# Mutating a minibinder against a PLAT domain-containing protein

The surface covered by this binder lies on a PLAT domain-containing protein from Caulifigura coniformis. It comprises a valine-rich strand near the N-terminus, parts of other strands, and loops bearing aromatic and charged side chains.

Target sequence: MPVEQTFGVVTVVSRERVTSLLTIVAGDTYGEDAGQFVVVRVQDDSLPDLSSATLTFTAKHRFANAMISGTGVLVSQTSSGVEINVSIPSTETAKGRAYHGEGWLFDLQADFGEGVKRTIAGPSAPCRVLADQTC

Starting minibinder, 86 residues: SLSNVEFPLTIKDGDLSIGGATSDVEYVNYDGRNMYKVTITFEDDGETYRLIGFVAEEDGKLVLDAFVYDENDNFIVYVEQELEEQ

Structure prediction before any mutation:
Amino acid sequence: MPVEQTFGVVTVVSRERVTSLLTIVAGDTYGEDAGQFVVVRVQDDSLPDLSSATLTFTAKHRFANAMISGTGVLVSQTSSGVEINVSIPSTETAKGRAYHGEGWLFDLQADFGEGVKRTIAGPSAPCRVLADQTC
Amino acid sequence: SLSNVEFPLTIKDGDLSIGGATSDVEYVNYDGRNMYKVTITFEDDGETYRLIGFVAEEDGKLVLDAFVYDENDNFIVYVEQELEEQ
Repeated sequence: MPVEQTFGVVTVVSRERVTSLLTIVAGDTYGEDAGQFVVVRVQDDSLPDLSSATLTFTAKHRFANAMISGTGVLVSQTSSGVEINVSIPSTETAKGRAYHGEGWLFDLQADFGEGVKRTIAGPSAPCRVLADQTC
Repeated sequence: SLSNVEFPLTIKDGDLSIGGATSDVEYVNYDGRNMYKVTITFEDDGETYRLIGFVAEEDGKLVLDAFVYDENDNFIVYVEQELEEQ
């Protein structure tokens, strides 16, 4: 017997922050040696001085057990926001190949030492992973 | 800002359909977990948005994870929501 279920979908939207869709090519290197970075820009006037913080990028797939990790370097900080270049080794970006597409969320966390940490982008900022053709 | 929007989702014999919107549905599998990937293009207050949703069963209930973008691929919102049968 056919089973039919109907559901309503409600999208509640508060545009508190606008972030461009971040794209990572699986298998690519991001970093100075590759001449490309994952660039994270955050508009936030409440951020502490990040100049001495350790910046960690983490992207996780929402549904699969897959994670991509990278290291951030502060490019600039003003009273209204920051720009951070993220380096990701090819061994990390390649972890996304089997799960390319949407479904990835990232955060960027600052570690100030002494157990003091702050998420400065995310924790649910979206990204897209594209499949490389050379593997 | 984007107002609250509701799209009826219907599952019949394992086929997902969406009422009241331009949509595209595909069936995906992540680590053995089957789900529907739904792309919905809609307009609100004269602006065009794109919702990419993942619908899967969790503990006997359907759960939607949705990523909403504007027409320039700016991220608007991520939503995780249990779907209630209408």

All structures and outcomes here were computed, and no affinity was measured. At each step, a script placed one or more mutations in the running best, the top-ranked binder up to that point.

## Step 1: L2→N + E80→R + L83→F

The starting design had no reliable pose, so loop residues L2 and L83 and strand 7 residue E80 had no assignable partners. Modelled with the target, the variant was seemingly no different as a binder. Its placement remained uncertain, and the starting design was retained.

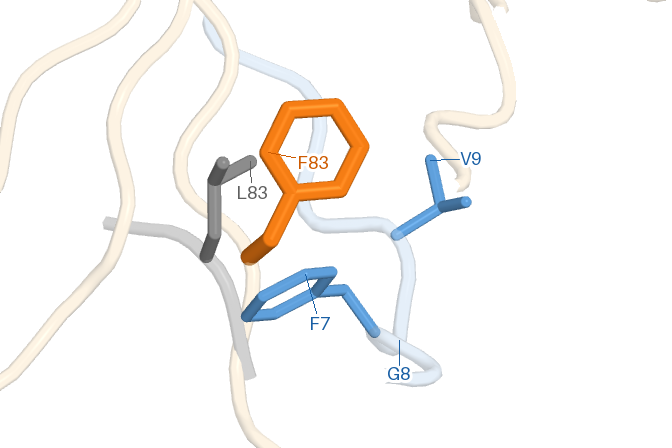
L83→F near target F7, G8 and V9, with the old side chain gray, the new one orange and target residues blue. In every panel, a dashed line is a polar contact in that particular model; the discussion ignores those that don't recur across predictions.

## Step 2: D31→W + Y69→K + E80→P

Binder D31 in a loop, Y69 in strand 6 and E80 likewise had no defined contacts. What the mutations did was reduce predicted binding. No reliable pose emerged; proline may have disturbed strand 7, but its effect was not isolated.

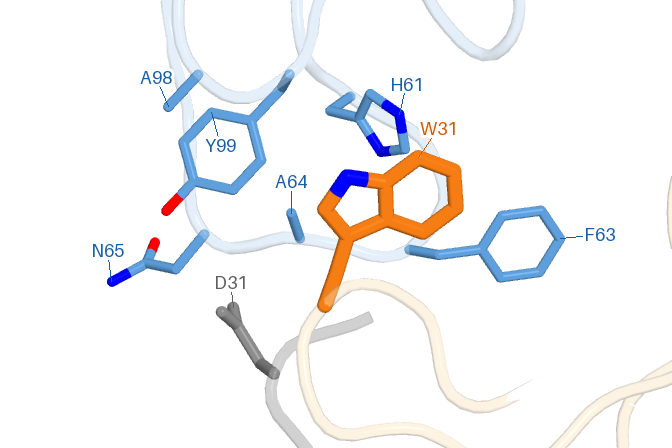
D31→W near target H61, F63, A64, N65 and Y99.

## Step 3: V79→A

Binder V79, in strand 7, had no established partner. Placed in the running best, alanine seemed inconsequential for predicted binding. The complex remained too uncertain to interpret.

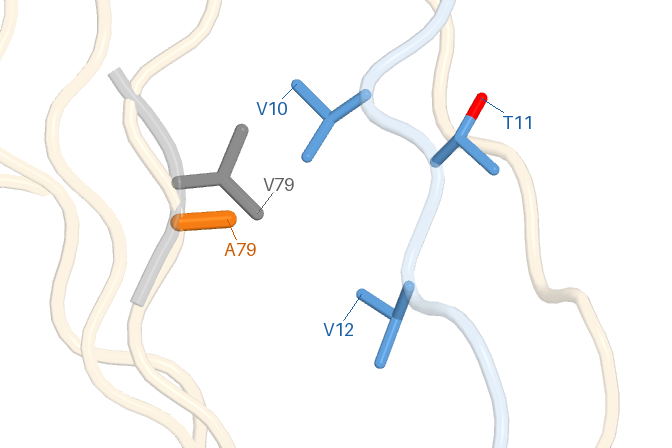
V79→A beside target V10, T11 and V12.

## Step 4: P8→T + L64→F + E80→D

Binder P8, L64 and E80, in strands 1, 6 and 7, had no assignable contacts. The prediction was a far better binder, which became the running best.

A defined pose appeared. Binder F64 rested against target V9, D80 formed a salt bridge with target R62, and T8 grazed target T6 and F7. Replacing proline, which lacks an amide hydrogen and restricts the backbone, may have helped strand 1 pair with the target. The added hydrophobic bulk and the salt bridge were also plausible causes, so no single mutation earned the credit.

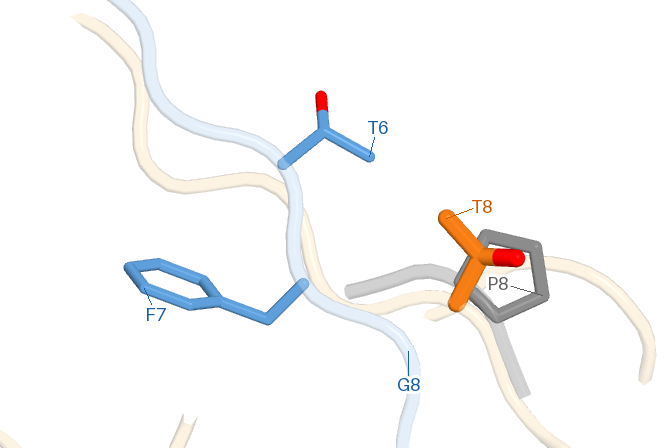
P8→T beside target T6, F7 and G8.

## Step 5: F67→D

Binder F67, in strand 6, lay against target E102, G103, L105 and P126. The modelled variant was seemingly a far weaker binder. The defined pose vanished, probably because aspartate removed a broad nonpolar contact and brought negative charge near target E102.

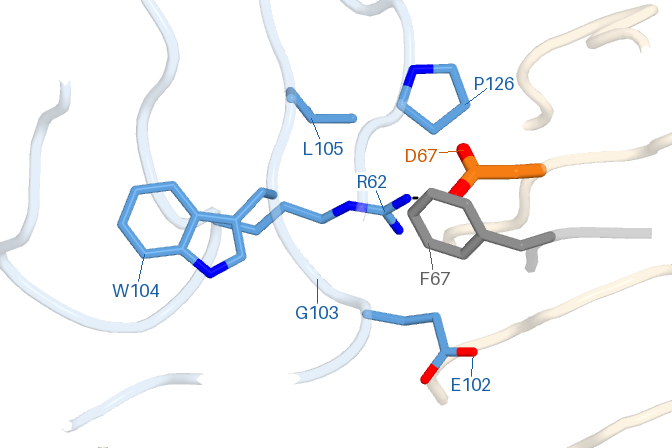
F67→D among target R62, E102, G103, L105 and P126.

## Step 6: G19→S

Binder G19, in strand 2, made no persistent target contact. What serine did was boost predicted binding, and it was carried forward. It made no lasting contact either, although binder V63 gained one with target F63 and binder D31 lost one with target Y99. Serine may have steadied the strand by replacing flexible glycine; the contacts alone did not explain the gain.

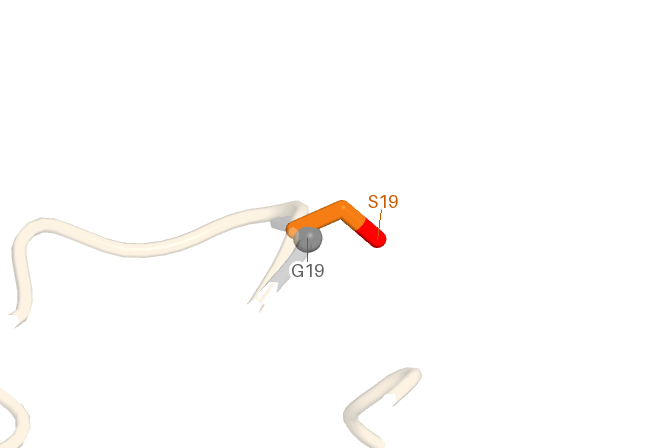
G19→S, with no target residue close enough to draw.

## Step 7: F75→A

Binder loop residue F75 touched target L21 and P126 and shared a backbone hydrogen bond with target T19. Alanine seemed to make little difference to computed binding and was not kept. It lost target L21 but preserved the other contacts. Gains elsewhere, including a salt bridge from binder K37 to target E102, may have compensated.

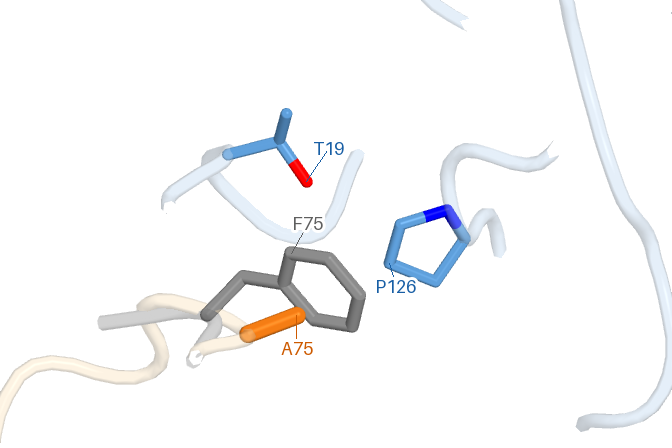
F75→A near target T19 and P126, with the old binder laid onto the new pose.

## Step 8: E84→M

Binder loop residue E84 only brushed target T6, F7 and G8. The prediction for methionine: likely a poorer binder than the running best. The local contacts were unchanged and offered no explanation, though elsewhere binder Y30 lost target F63 and binder E47 lost target R15.

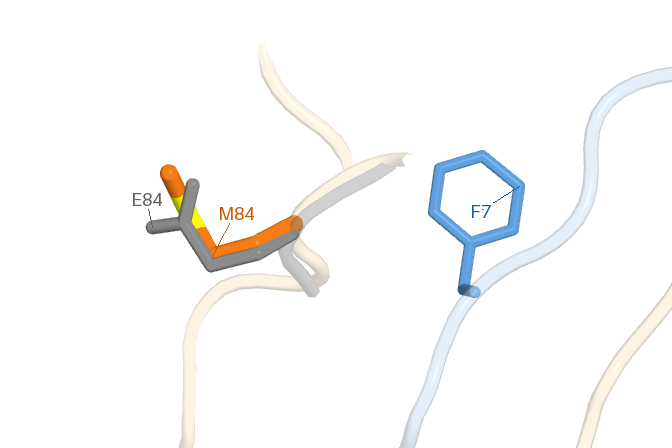
E84→M beside target F7.

## Step 9: F67→Y

In the running best, F67 contacted target E102, G103 and P126. Modelled in the complex, the tyrosine variant was seemingly a stronger binder, and it became the running best.

Y67 preserved those contacts, reached target L21, and hydrogen-bonded to the backbone of target G103, W104 and C127. Together with the aspartate result, this suggested that polarity helped here when carried on a ring that still covered the nonpolar surface.

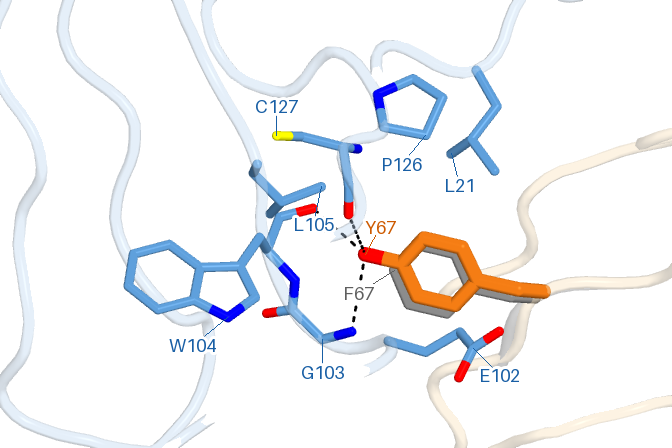
F67→Y among target L21, E102, G103, W104, P126 and C127.

## Step 10: A56→M

Binder A56, in strand 5, sat against target F63. The effect of methionine was to reduce predicted binding. It held no stable target contact, and the backbone bond between binder S3 and target V13 disappeared. The longer side chain probably did not fit where a methyl group had.

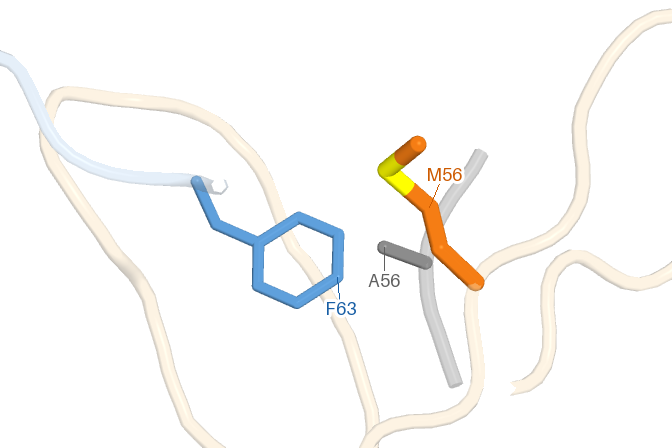
A56→M beside target F63.

## Step 11: N4→I

Binder N4, in strand 1, leaned on target V10. In the running best, isoleucine appeared neutral for predicted binding and was not adopted. It only skimmed target V10 and T11, so its extra hydrophobicity apparently went unused.

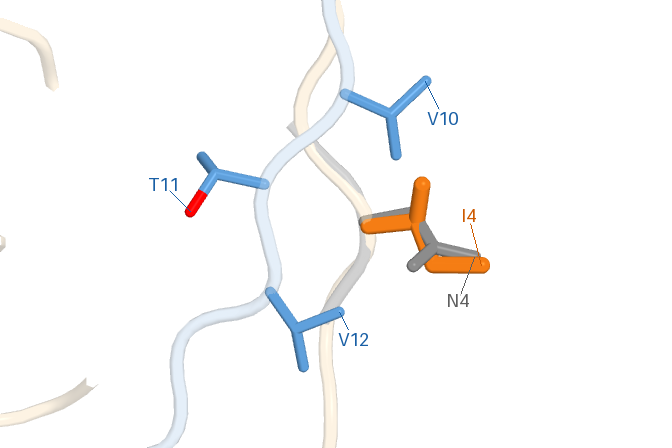
N4→I near target V10, T11 and V12.

## Step 12: F54→Q + F75→L + L83→T

Binder F54, in strand 5, contacted target F63, E102 and G103. In the binder's loops, F75 met target L21 and P126, and L83 met target F7 and V9. The computed verdict: likely a far poorer binder than the running best.

Q54 still touched target F63 and E102, hydrogen-bonding to the latter's backbone. L75 met target T19 and L21, while T83 merely grazed target G8. Since position 75 had earlier tolerated alanine, lost hydrophobic contact at 54 or 83 was the likelier cause, though neither was isolated.

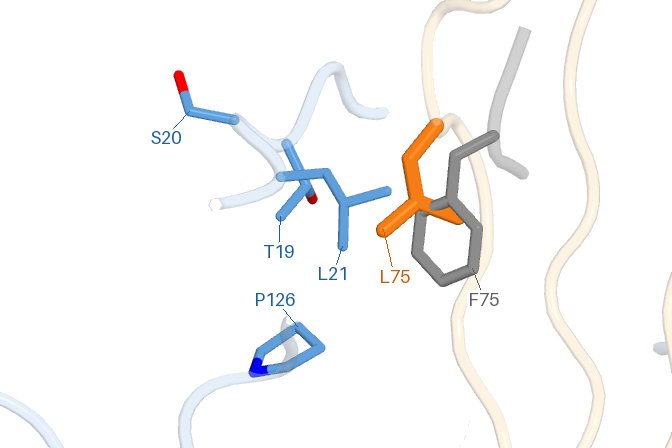
F75→L near target T19, S20, L21 and P126.

## Step 13: Y49→F

Binder Y49, in strand 5, rested on target V13. The modelled variant seemingly bound no differently, and tyrosine stayed. Phenylalanine made the same contact, suggesting that the hydroxyl contributed little here.

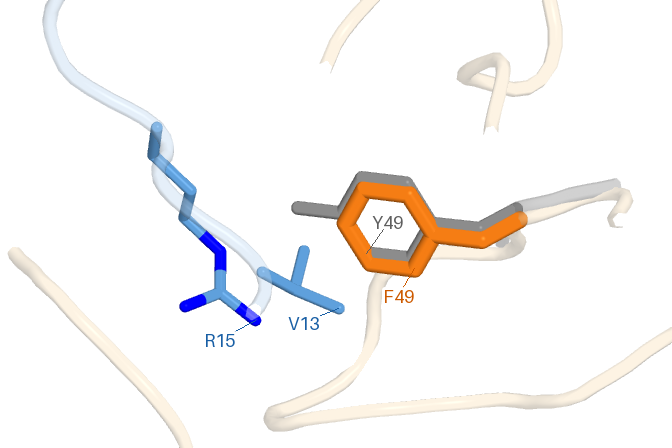
Y49→F beside target V13 and R15.

## Step 14: E6→A

Binder E6, in strand 1, lay against target V10. What alanine did, essentially, was leave predicted binding as it was, so it was not kept. It only brushed target V9 and V10, implying that the glutamate contact was dispensable.

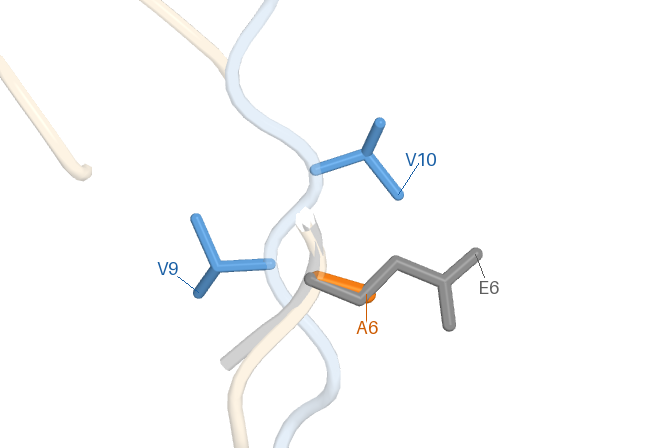
E6→A beside target V9 and V10.

## Step 15: L9→N

Binder L9, in strand 1, paired its backbone with target F7 and pressed against target V9. In the running best, asparagine seemed unfavorable to predicted binding. It made no persistent contact, the pose shifted, and binder S3 lost its backbone bond to target V13. The nonpolar leucine had probably helped hold the paired strands together.

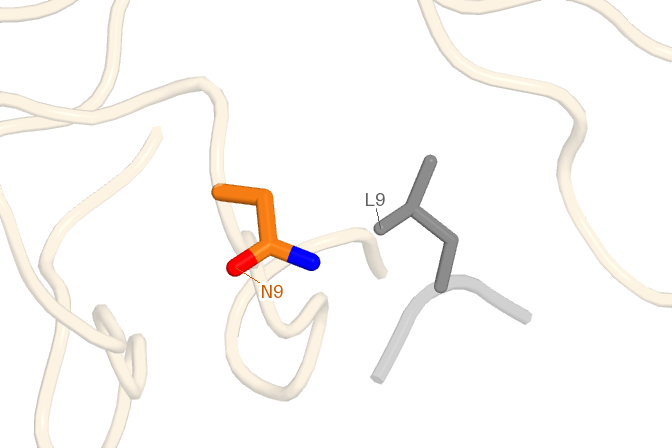
L9→N, with the old binder laid onto the new pose and no target residue close enough to draw.

## Step 16: F7→L

Binder F7, in strand 1, met target V9 through both packing and a backbone hydrogen bond. The prediction for leucine: likely on par with the running best, which was retained. Its backbone bonded to target V10 instead, suggesting that pairing here could adjust without the ring.

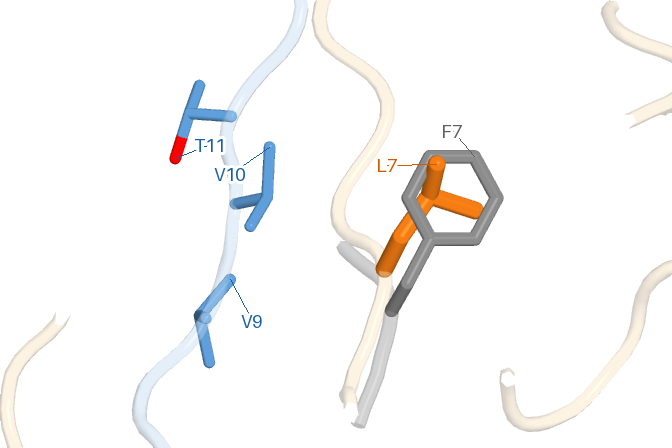
Binder F7→L near target V9, V10 and T11.

## Step 17: D70→P

Binder D70, in strand 6, formed a salt bridge with target R17. Modelled with the target, the variant was seemingly a much weaker binder. Proline found no lasting partner, the pose moved, and contacts near the binder's N-terminus were lost. Charge loss, strand distortion or both could have been responsible.

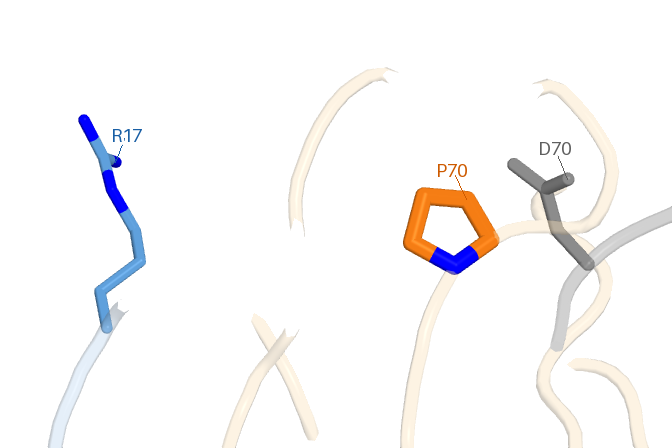
D70→P beside target R17.

## Step 18: K12→R

Binder K12, in strand 1, contacted target E4. Arginine basically left computed binding unchanged and was not adopted. It touched target V3 and E4 only lightly, so its larger charged group apparently added nothing.

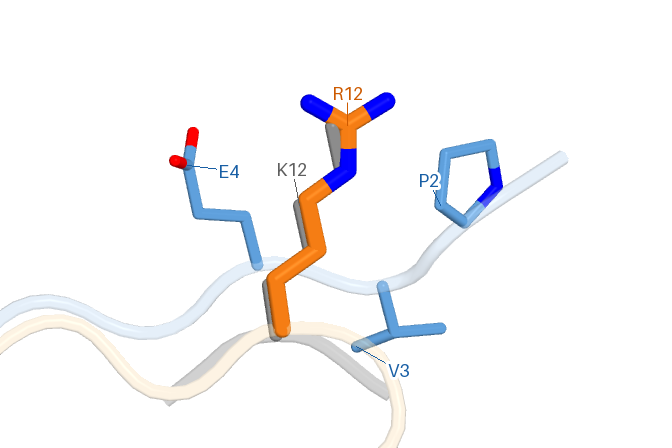
K12→R near target P2, V3 and E4.

## Step 19: S3→E + F7→Y + Y30→A

In binder strand 1, S3 paired with the backbone of target V13, while F7 paired with and leaned on target V9. Binder Y30, in strand 3, touched target H61, A64 and Y99. Together, the mutations seemed unfavorable to predicted binding.

The backbone bonds survived, but Y7 lost the packing against target V9, and A30 retained only target Y99. Reduced side-chain contact plausibly explained the decline, although the individual effects could not be separated.

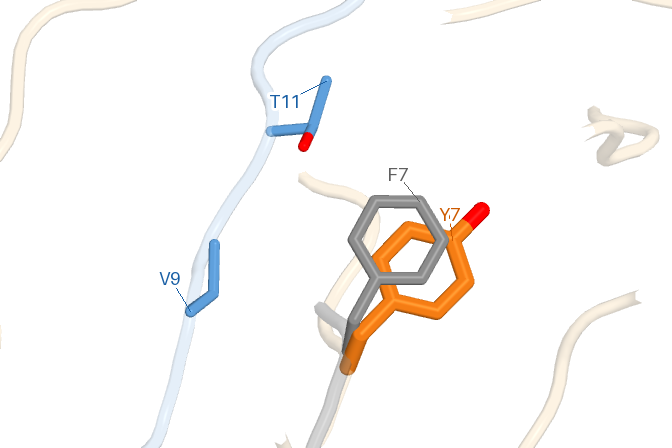
Binder F7→Y beside target V9 and T11.

## The resulting design: P8→T + G19→S + L64→F + F67→Y + E80→D

The overall best was the design from step 9, which also carried the mutations of steps 4 and 6. It had a confidently modelled interface and was predicted to bind far better than the start.

Final sequence: SLSNVEFTLTIKDGDLSISGATSDVEYVNYDGRNMYKVTITFEDDGETYRLIGFVAEEDGKLVFDAYVYDENDNFIVYVDQELEEQ

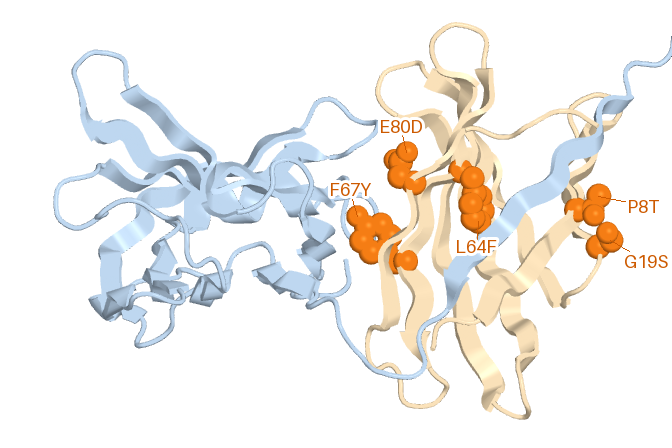
The final complex, with the target pale blue, the binder pale orange and side chains differing from the start as orange spheres.

## What this target wants from a binder

The predictions favored a binder whose first strand and adjoining loop paired, backbone to backbone, along target V3 to V13. Nonpolar side chains accompanied this pairing, with binder L9, F64 and L83 gathered around target V9. Binder positions 4, 6, 7 and 12 tolerated the single mutations tried.

Beside that strand, the models favored tyrosine at binder position 67, combining a ring against target L21 and P126 with hydrogen bonds to the target backbone. Target F63 was met by an aromatic residue at binder position 54 and a small one at 56. Acidic side chains complemented the target's arginines: binder D44 and D45 met target R15, binder D70 met target R17, and binder E58, D65 and D80 met target R62. Away from the interface, serine was preferred to glycine at binder position 19.

The predictions argued most strongly against aspartate at binder position 67, proline at 70, and the combined replacement of F54, F75 and L83 with smaller or more polar residues. They also disfavored asparagine at 9 and methionine at 56 or 84.